Engineer: Which surface of the target does the binder cover? The target is a DUF3788 domain-containing protein from Enterococcus: MDTNWQEKFSIDNQPTLEQMKKFGADTYFERLLDYLSEEYQPKFSIEYSKEKGKFGGWHLKAKRYGGNFGTIYFREGSVRMMVVVSDLFEEELSESIPLMSEQVQKTFNESKPVMGGYWFIVDANSEQAFEDLQYLIALRVRKLRKK

The starting design is a 94-residue minibinder: GEEELRRAAYDFVRQFLYDLEDEVRRSGAATPESLDTLAGLREFLDNEEEQFTARDLVVGTRNLINDFKKAFRGSPAVVRFLERKMREFEALVA

The two are predicted to dock like this:
Amino acid sequence: MDTNWQEKFSIDNQPTLEQMKKFGADTYFERLLDYLSEEYQPKFSIEYSKEKGKFGGWHLKAKRYGGNFGTIYFREGSVRMMVVVSDLFEEELSESIPLMSEQVQKTFNESKPVMGGYWFIVDANSEQAFEDLQYLIALRVRKLRKK
Amino acid sequence: GEEELRRAAYDFVRQFLYDLEDEVRRSGAATPESLDTLAGLREFLDNEEEQFTARDLVVGTRNLINDFKKAFRGSPAVVRFLERKMREFEALVA
């Protein structure tokens, strides 16, 4: 339960990017932000969800190529990123999955696609998780660029 | 055409996820886990709005309603709601 973030930044109190960096100072947030900026040069969009719980509140979307290729949610002591990978890449994923973190392996092996996509939610809490995100994002971007 | 179908199916499933939450709360069937799942699906829909094909939405919505019928099989009211929504959806995409 990540009520601290939502308590600080209500719908009427949108955080700035600098405030997001401060909140995520001891996490992979800045590394992730730098990676996305350097690799993809996206437009970042700060958006609000009225959802309660772990999807609620202000979050950061990375947009380019006509779509969102990742959404960053803030948690106490970490950040979590949602990346949707098309099931068109299922065979390629299955070859790479054994080299990835346990959380990514579990998602792929224990879930089925939702509306044509694998819904990866990765806690960016280790170098391996950060590397996993880089790979998943690359597949997502490859799908978007084919449009 | 196909774009009209895509838009109609998207609008249907978007509203359905709100209506289902109302029904599970009204019927006393809501759990923290089920509410988290619905919230995540709504965020997923928002993230992917421009990426769905009509086929993704039609097949995916059928699967989703059937999965929810399994998850809420202990609540006859929620099951009847889901069966009604399936009929409405099939009429929409016919």
């Amino acid at each position: 339960m990540d009520t601290n973030w939502q308590e600080k930044f209500s719908i009427d109190n949108q955080p700035t990017l600098e405030q997001m960096k401060k909140f995520g100072a001891d996490t992979y947030f800045e590394r992730l932000l730098d990676y996305l900026s350097e690799e993809y040069q996206p437009k970042f969009s700060i958006e609000y969800s009225k959802e309660k719980g772990k999807f609620g509140g202000w979050h950061l979307k990375a947009k380019r190529y006509g779509g969102n290729f990742g959404t960053i949610y803030f948690r106490e002591g970490s950040v979590r990123m949602m990346v949707v990978v098309s099931d068109l890449f299922e065979e390629e994923l299955s070859e790479s999955i054994p080299l990835m973190s346990e959380q990514v392996q579990k998602t792929f092996n224990e879930s089925k696609p939702v509306m044509g996509g694998y819904w990866f939610i990765v806690d960016a809490n280790s170098e391996q998780a950060f590397e996993d995100l880089q790979y998943l994002i690359a597949l997502r971007v490859r799908k978007l660029r084919k449009k | 055409g196909e774009e009209e179908l895509r838009r109609a199916a998207y609008d249907f499933v978007r509203q359905f996820l709100y209506d289902l939450e109302d029904e599970v709360r009204r019927s006393g069937a809501a759990t923290p886990e089920s509410l988290d799942t619905l919230a995540g699906l709504r965020e997923f829909l928002d993230n992917e709005e421009e990426q769905f094909t009509a086929r993704d939405l039609v097949v995916g919505t059928r699967n989703l309603i059937n999965d929810f019928k399994k998850a809420f099989r202990g609540s006859p009211a929620v099951v009847r709601f889901l069966e009604r929504k399936m009929r409405e959806f099939e009429a929409l995409v016919a």

Analyst: It covers several strands, nearby loops and part of a helix. The binder's second helix lies across the target's nonpolar Phe55, Val84, Val114 and Met115, with charged Glu51, Lys61 and Arg140 nearby. All structures and binding outcomes here are computed rather than measured. Each variant is compared with the template, meaning the best design so far.

Engineer: What does Thr61Ile do in the binder's third helix?

Analyst: Computed binding stays about level, so the template stands. Threonine and isoleucine both only graze the target's Met115, so the greasier side chain finds no extra packing. Elsewhere, binder Asn47 loses its hydrogen bond to target Lys61.

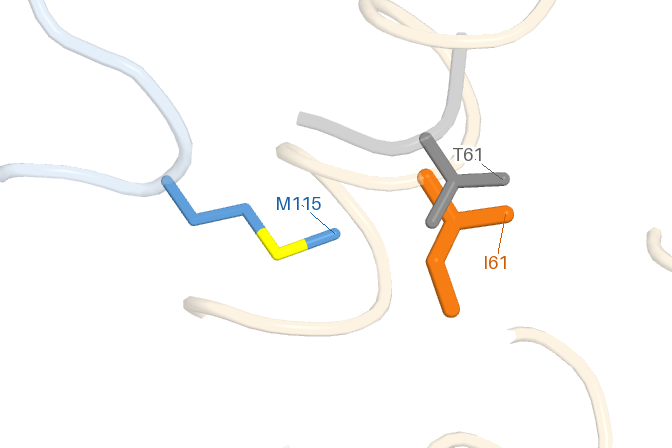
Thr61Ile beside target Met115, with the old side chain gray, the new one orange and the target's residues blue. Here and below, any dashes link polar atoms that lie close in one sampled model; the text follows the consensus of the predictions, so the two can differ.

Engineer: And Phe52Tyr, in the loop after the second helix?

Analyst: That is a predicted loss. Either ring rests against the target's Met115, but binder Phe44 loses contact with target Val114, and binder Leu45 with Met115. The added hydroxyl may unsettle this nonpolar cluster.

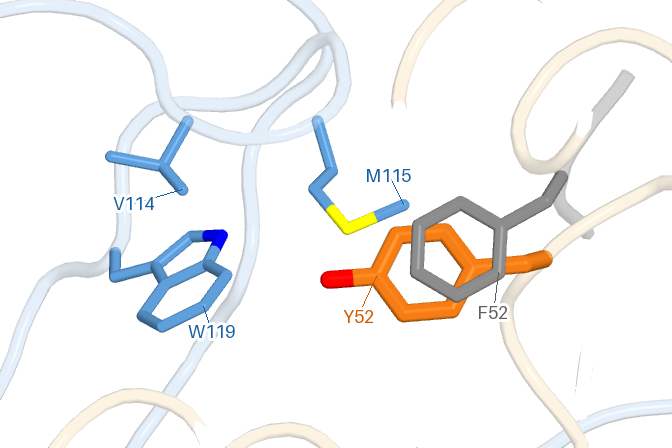
Phe52Tyr with target Val114, Met115 and Trp119.

Engineer: How does Ala39Phe fare in the second helix?

Analyst: It is expected to hurt. Phenylalanine meets the same target residues as alanine, Glu51 and Phe55, while binder Leu45 comes off target Met115. The ring may be too bulky for a spot that a methyl group already fills.

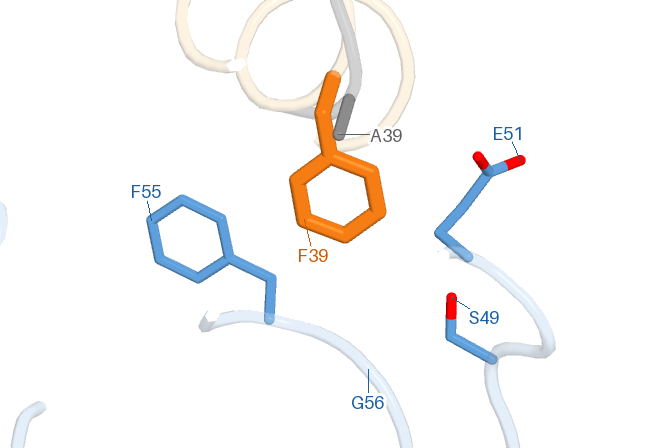
Ala39Phe with target Ser49, Glu51 and Phe55.

Engineer: What about Glu48Ile, further along that helix?

Analyst: The prediction hardly moves. Isoleucine keeps glutamate's contact with target Val84 but, having no charge, gives up the salt bridge to target Arg140. Binder Asp36 and Asn47 also lose contacts with target Lys54 and Lys61, respectively. The contacts don't explain why this costs so little.

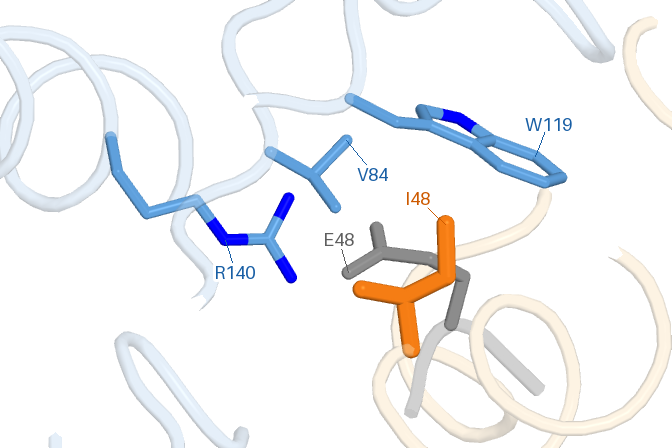
Glu48Ile with target Val84, Trp119 and Arg140.

Engineer: Asp36Glu lengthens an acidic side chain in the second helix. What follows?

Analyst: No appreciable change in computed binding. Aspartate lies against the target's Lys54, and glutamate keeps that contact while adding a salt bridge. Pairing flexible charges often yields little in water, which may apply here. Asp36 stays.

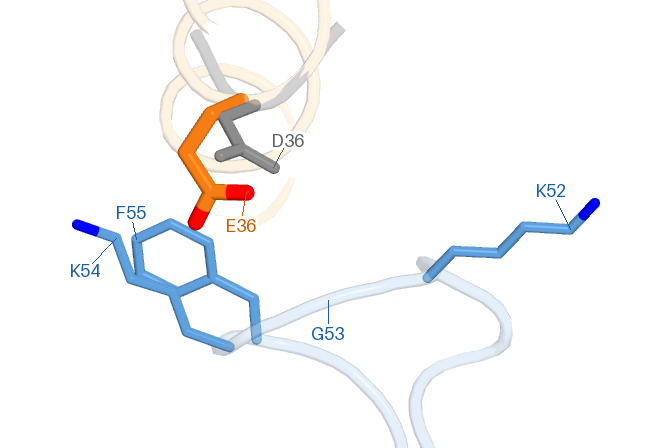
Asp36Glu with target Lys52, Lys54 and Phe55.

Engineer: What happens with Glu43Leu, in the middle of that helix?

Analyst: It ties with the template by the score, more or less. Glutamate hydrogen-bonds to target Ser49 and leans on Phe55, but sits near the target's similarly charged Glu51. Leucine drops both the bond and the repulsion, and packs against target Phe55 and Tyr73. These effects plausibly cancel.

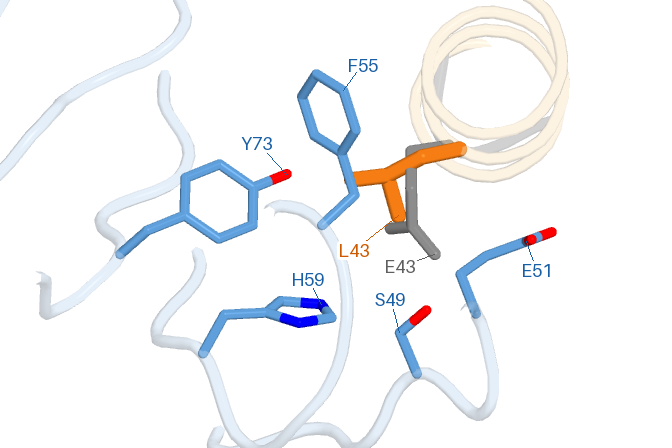
Glu43Leu with target Ser49, Glu51, Phe55 and Tyr73.

Engineer: And Tyr18Arg, in the binder's first helix?

Analyst: It is predicted to be neutral. Tyrosine only brushes the target's Glu51. Arginine could in principle pair with that acid, but it makes no lasting contact with the target, so the starting design remains the template.

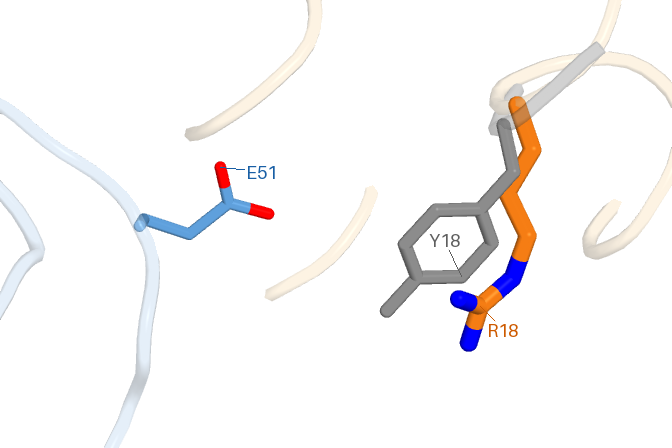
Tyr18Arg with target Glu51.

Engineer: What does Asp56Leu do in the third helix?

Analyst: Computed binding goes up, and this variant becomes the template. Aspartate just skims target Met115, while leucine lightly touches both Met115 and Gly116. Elsewhere, binder Asp46 gains a salt bridge to target Lys61, though it also nears the target's acidic Glu47. The benefit may come from that bridge or from removing a charge beside methionine, since direct contact remains slight.

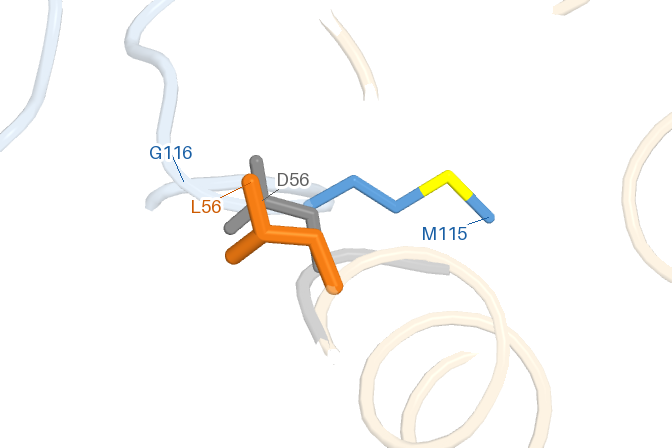
Asp56Leu with target Met115 and Gly116.

Engineer: What about Leu57Arg, next door?

Analyst: It brings a large predicted loss. Leucine sits against target Met115, whereas arginine finds no stable partner. Binder Val13 also loses Met115, and binder Asp36 loses the salt bridge it makes to target Lys54 in this template. A long, charged side chain probably disrupts the nonpolar surroundings of the methionine.

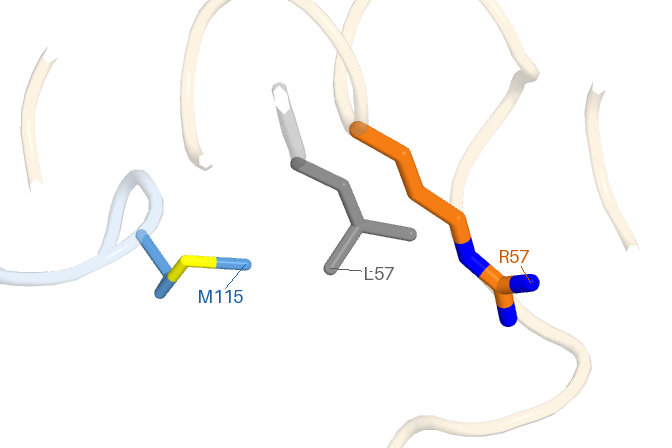
Leu57Arg with target Met115.

Engineer: How does Gln51Asn, at the end of the second helix, compare?

Analyst: It comes out about even by the score. Glutamine hydrogen-bonds to the backbone of target Gly66 and contacts Leu144. The shorter asparagine bonds to target Lys147 instead, and binder Leu56 settles against target Met115. It looks like a fair exchange, and the template keeps Gln51.

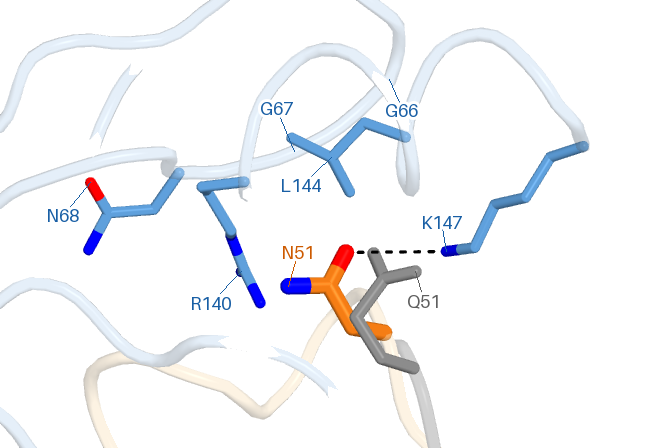
Gln51Asn with target Gly66, Leu144 and Lys147.

Engineer: Back at binder position 43, what does Glu43Met give?

Analyst: Predicted binding is essentially unchanged. In this template, glutamate hydrogen-bonds to target Ser49 and Tyr73 and lies against Phe55 and Tyr73. Methionine touches the same residues without the bonds, and removes the charge near target Glu51. As with leucine, packing and reduced repulsion seem to offset the lost polar contacts.

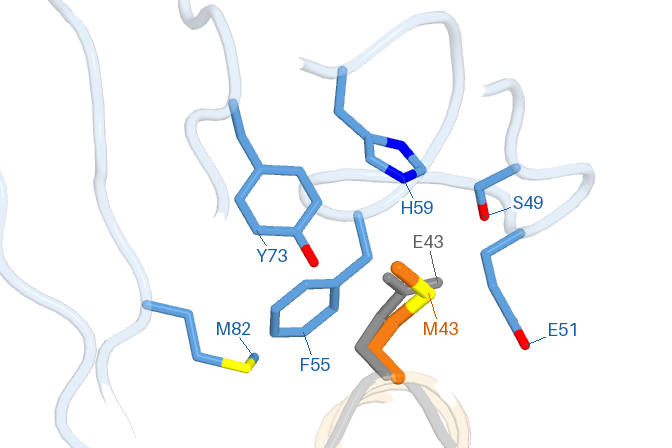
Glu43Met with target Ser49, Glu51, Phe55 and Tyr73.

Engineer: And Leu56Phe, in the third helix?

Analyst: Computed binding goes down sharply, so Leu56 stays. Phenylalanine still grazes target Met115 but lacks leucine's touch on Gly116. Binder Val13 loses Met115, and binder Gln51 its bond to the backbone of target Gly66. Being nonpolar is apparently not enough here, and the rigid ring may shift how the binder sits.

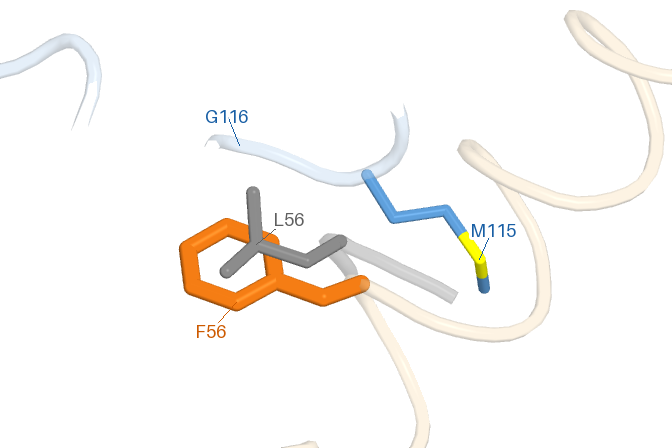
Leu56Phe with target Met115 and Gly116.

Engineer: What is the outcome for Ala39Leu, in the second helix?

Analyst: It is inferior by the score. Alanine now contacts only target Phe55. Leucine adds target Glu51, and binder Leu56 closes on target Met115, so the contacts alone don't explain the result. Since phenylalanine also fares worse, the position probably has little room to spare.

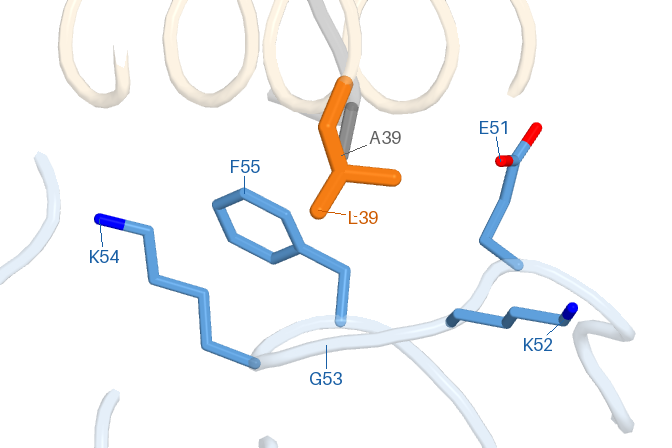
Ala39Leu with target Glu51, Lys54 and Phe55.

Engineer: How about Glu43Trp, one helical turn along?

Analyst: That replacement is expected to hurt. On the target, tryptophan keeps the Phe55 contact and Tyr73 hydrogen bond, loses the bond to Ser49, and reaches Thr71, Met82 and Val84. Binder Leu56 gains packing against target Met115, but Leu57 loses it, and binder Asp46 loses its bridge to target Lys61. Fitting so large a ring may pull other parts of the interface apart.

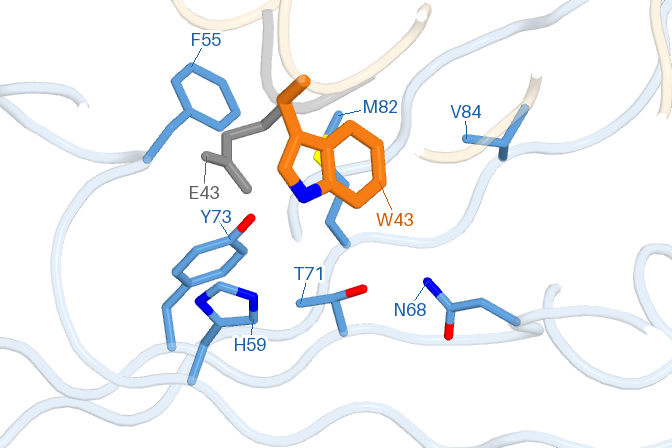
Glu43Trp with target Phe55, Thr71, Tyr73, Met82 and Val84.

Engineer: What does the neighboring replacement, Phe44Lys, do?

Analyst: Computed binding falls. Phenylalanine nestles among the target's Val84, Val114, Met115 and Trp119, and lysine retains only Trp119. The bridge from binder Asp46 to target Lys61 goes too. This hydrophobic patch likely suits a broad ring better than a thin chain with a charged tip.

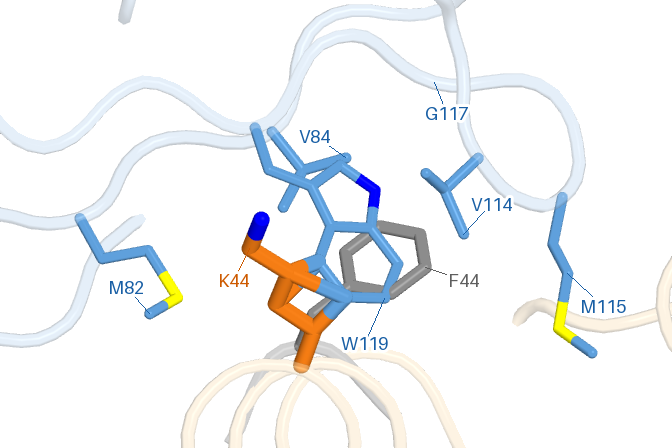
Phe44Lys with target Val84, Val114, Met115 and Trp119.

Engineer: And Gln51Tyr, where that helix ends?

Analyst: The result is a predicted loss. Tyrosine keeps target Leu144, adds packing against Arg140 and hydrogen-bonds to Lys143. However, glutamine's bond to target Gly66 disappears, as does binder Asp46's bridge to target Lys61. Asparagine also gives up Gly66 without penalty, so the ring's bulk or the lost bridge is the likelier cause.

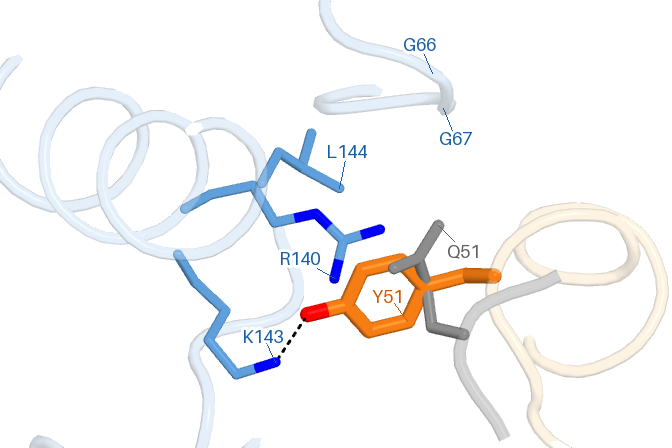
Gln51Tyr with target Gly66, Arg140, Lys143 and Leu144.

Engineer: What happens with Phe52Val, in the binder's loop?

Analyst: Computed binding holds about steady, and the template keeps Phe52. Like phenylalanine, valine reaches target Met115. Binder Asn47 gains packing against target Asn68, while binder Leu41 loses target Trp119, Phe44 loses Met115, and Glu43 loses its bond to target Tyr73. A smaller nonpolar residue seems tolerable despite these shifts.

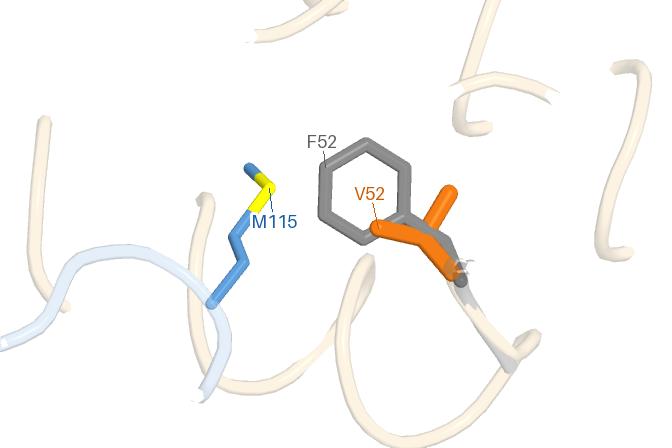
Phe52Val with target Met115.

Engineer: How does Thr37Tyr fare, early in the second helix?

Analyst: It is a predicted gain and becomes the template. Threonine hardly reaches the target's Trp119, whereas tyrosine packs against it. The longer aromatic side chain probably spans a gap and covers part of the tryptophan's ring.

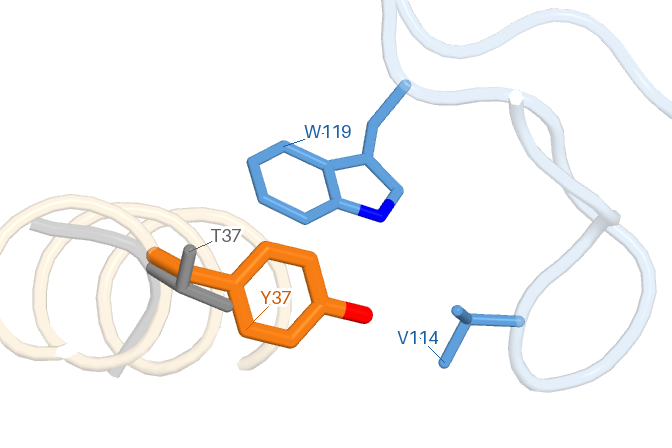
Thr37Tyr with target Val114 and Trp119.

Engineer: Which design ranks highest overall?

Analyst: The one carrying Asp56Leu and Thr37Tyr. It is far superior to the starting design by the score, and its interface is predicted with confidence. Its sequence is: GEEELRRAAYDFVRQFLYDLEDEVRRSGAATPESLDYLAGLREFLDNEEEQFTARLLVVGTRNLINDFKKAFRGSPAVVRFLERKMREFEALVA

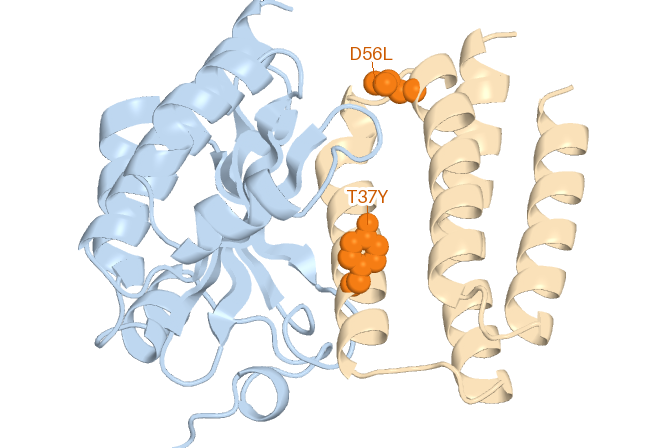
The whole final complex, with the target pale blue, the binder pale orange, and the binder's Tyr37 and Leu56 as orange spheres.

Engineer: So what does this target want from a binder?

Analyst: The predictions favor a nonpolar surround for the target's Met115, supplied by binder Val13, Phe44, Leu45, Phe52, Leu56 and Leu57. They also favor aromatic rings against target Trp119, from binder Tyr37 and Phe44, with the latter also covering target Val84 and Val114.

Around that core, binder Asp36, Arg42, Asp46, Glu48 and Asp67 form modelled salt bridges with target Lys54, Glu51, Lys61, Arg140 and Lys112, respectively, while binder Glu43, Asn47 and Gln51 supply hydrogen bonds. There is some latitude: binder position 36 accepts glutamate, 43 leucine or methionine, 48 isoleucine, 51 asparagine and 52 valine.

On the binder, the predictions argue against charged side chains at 44, 56 and 57, and against enlarging Ala39. They also disfavor tryptophan at 43, tyrosine at 51 or 52, and phenylalanine at 56. Added bulk appears useful where it reaches an uncovered nonpolar surface without displacing existing contacts.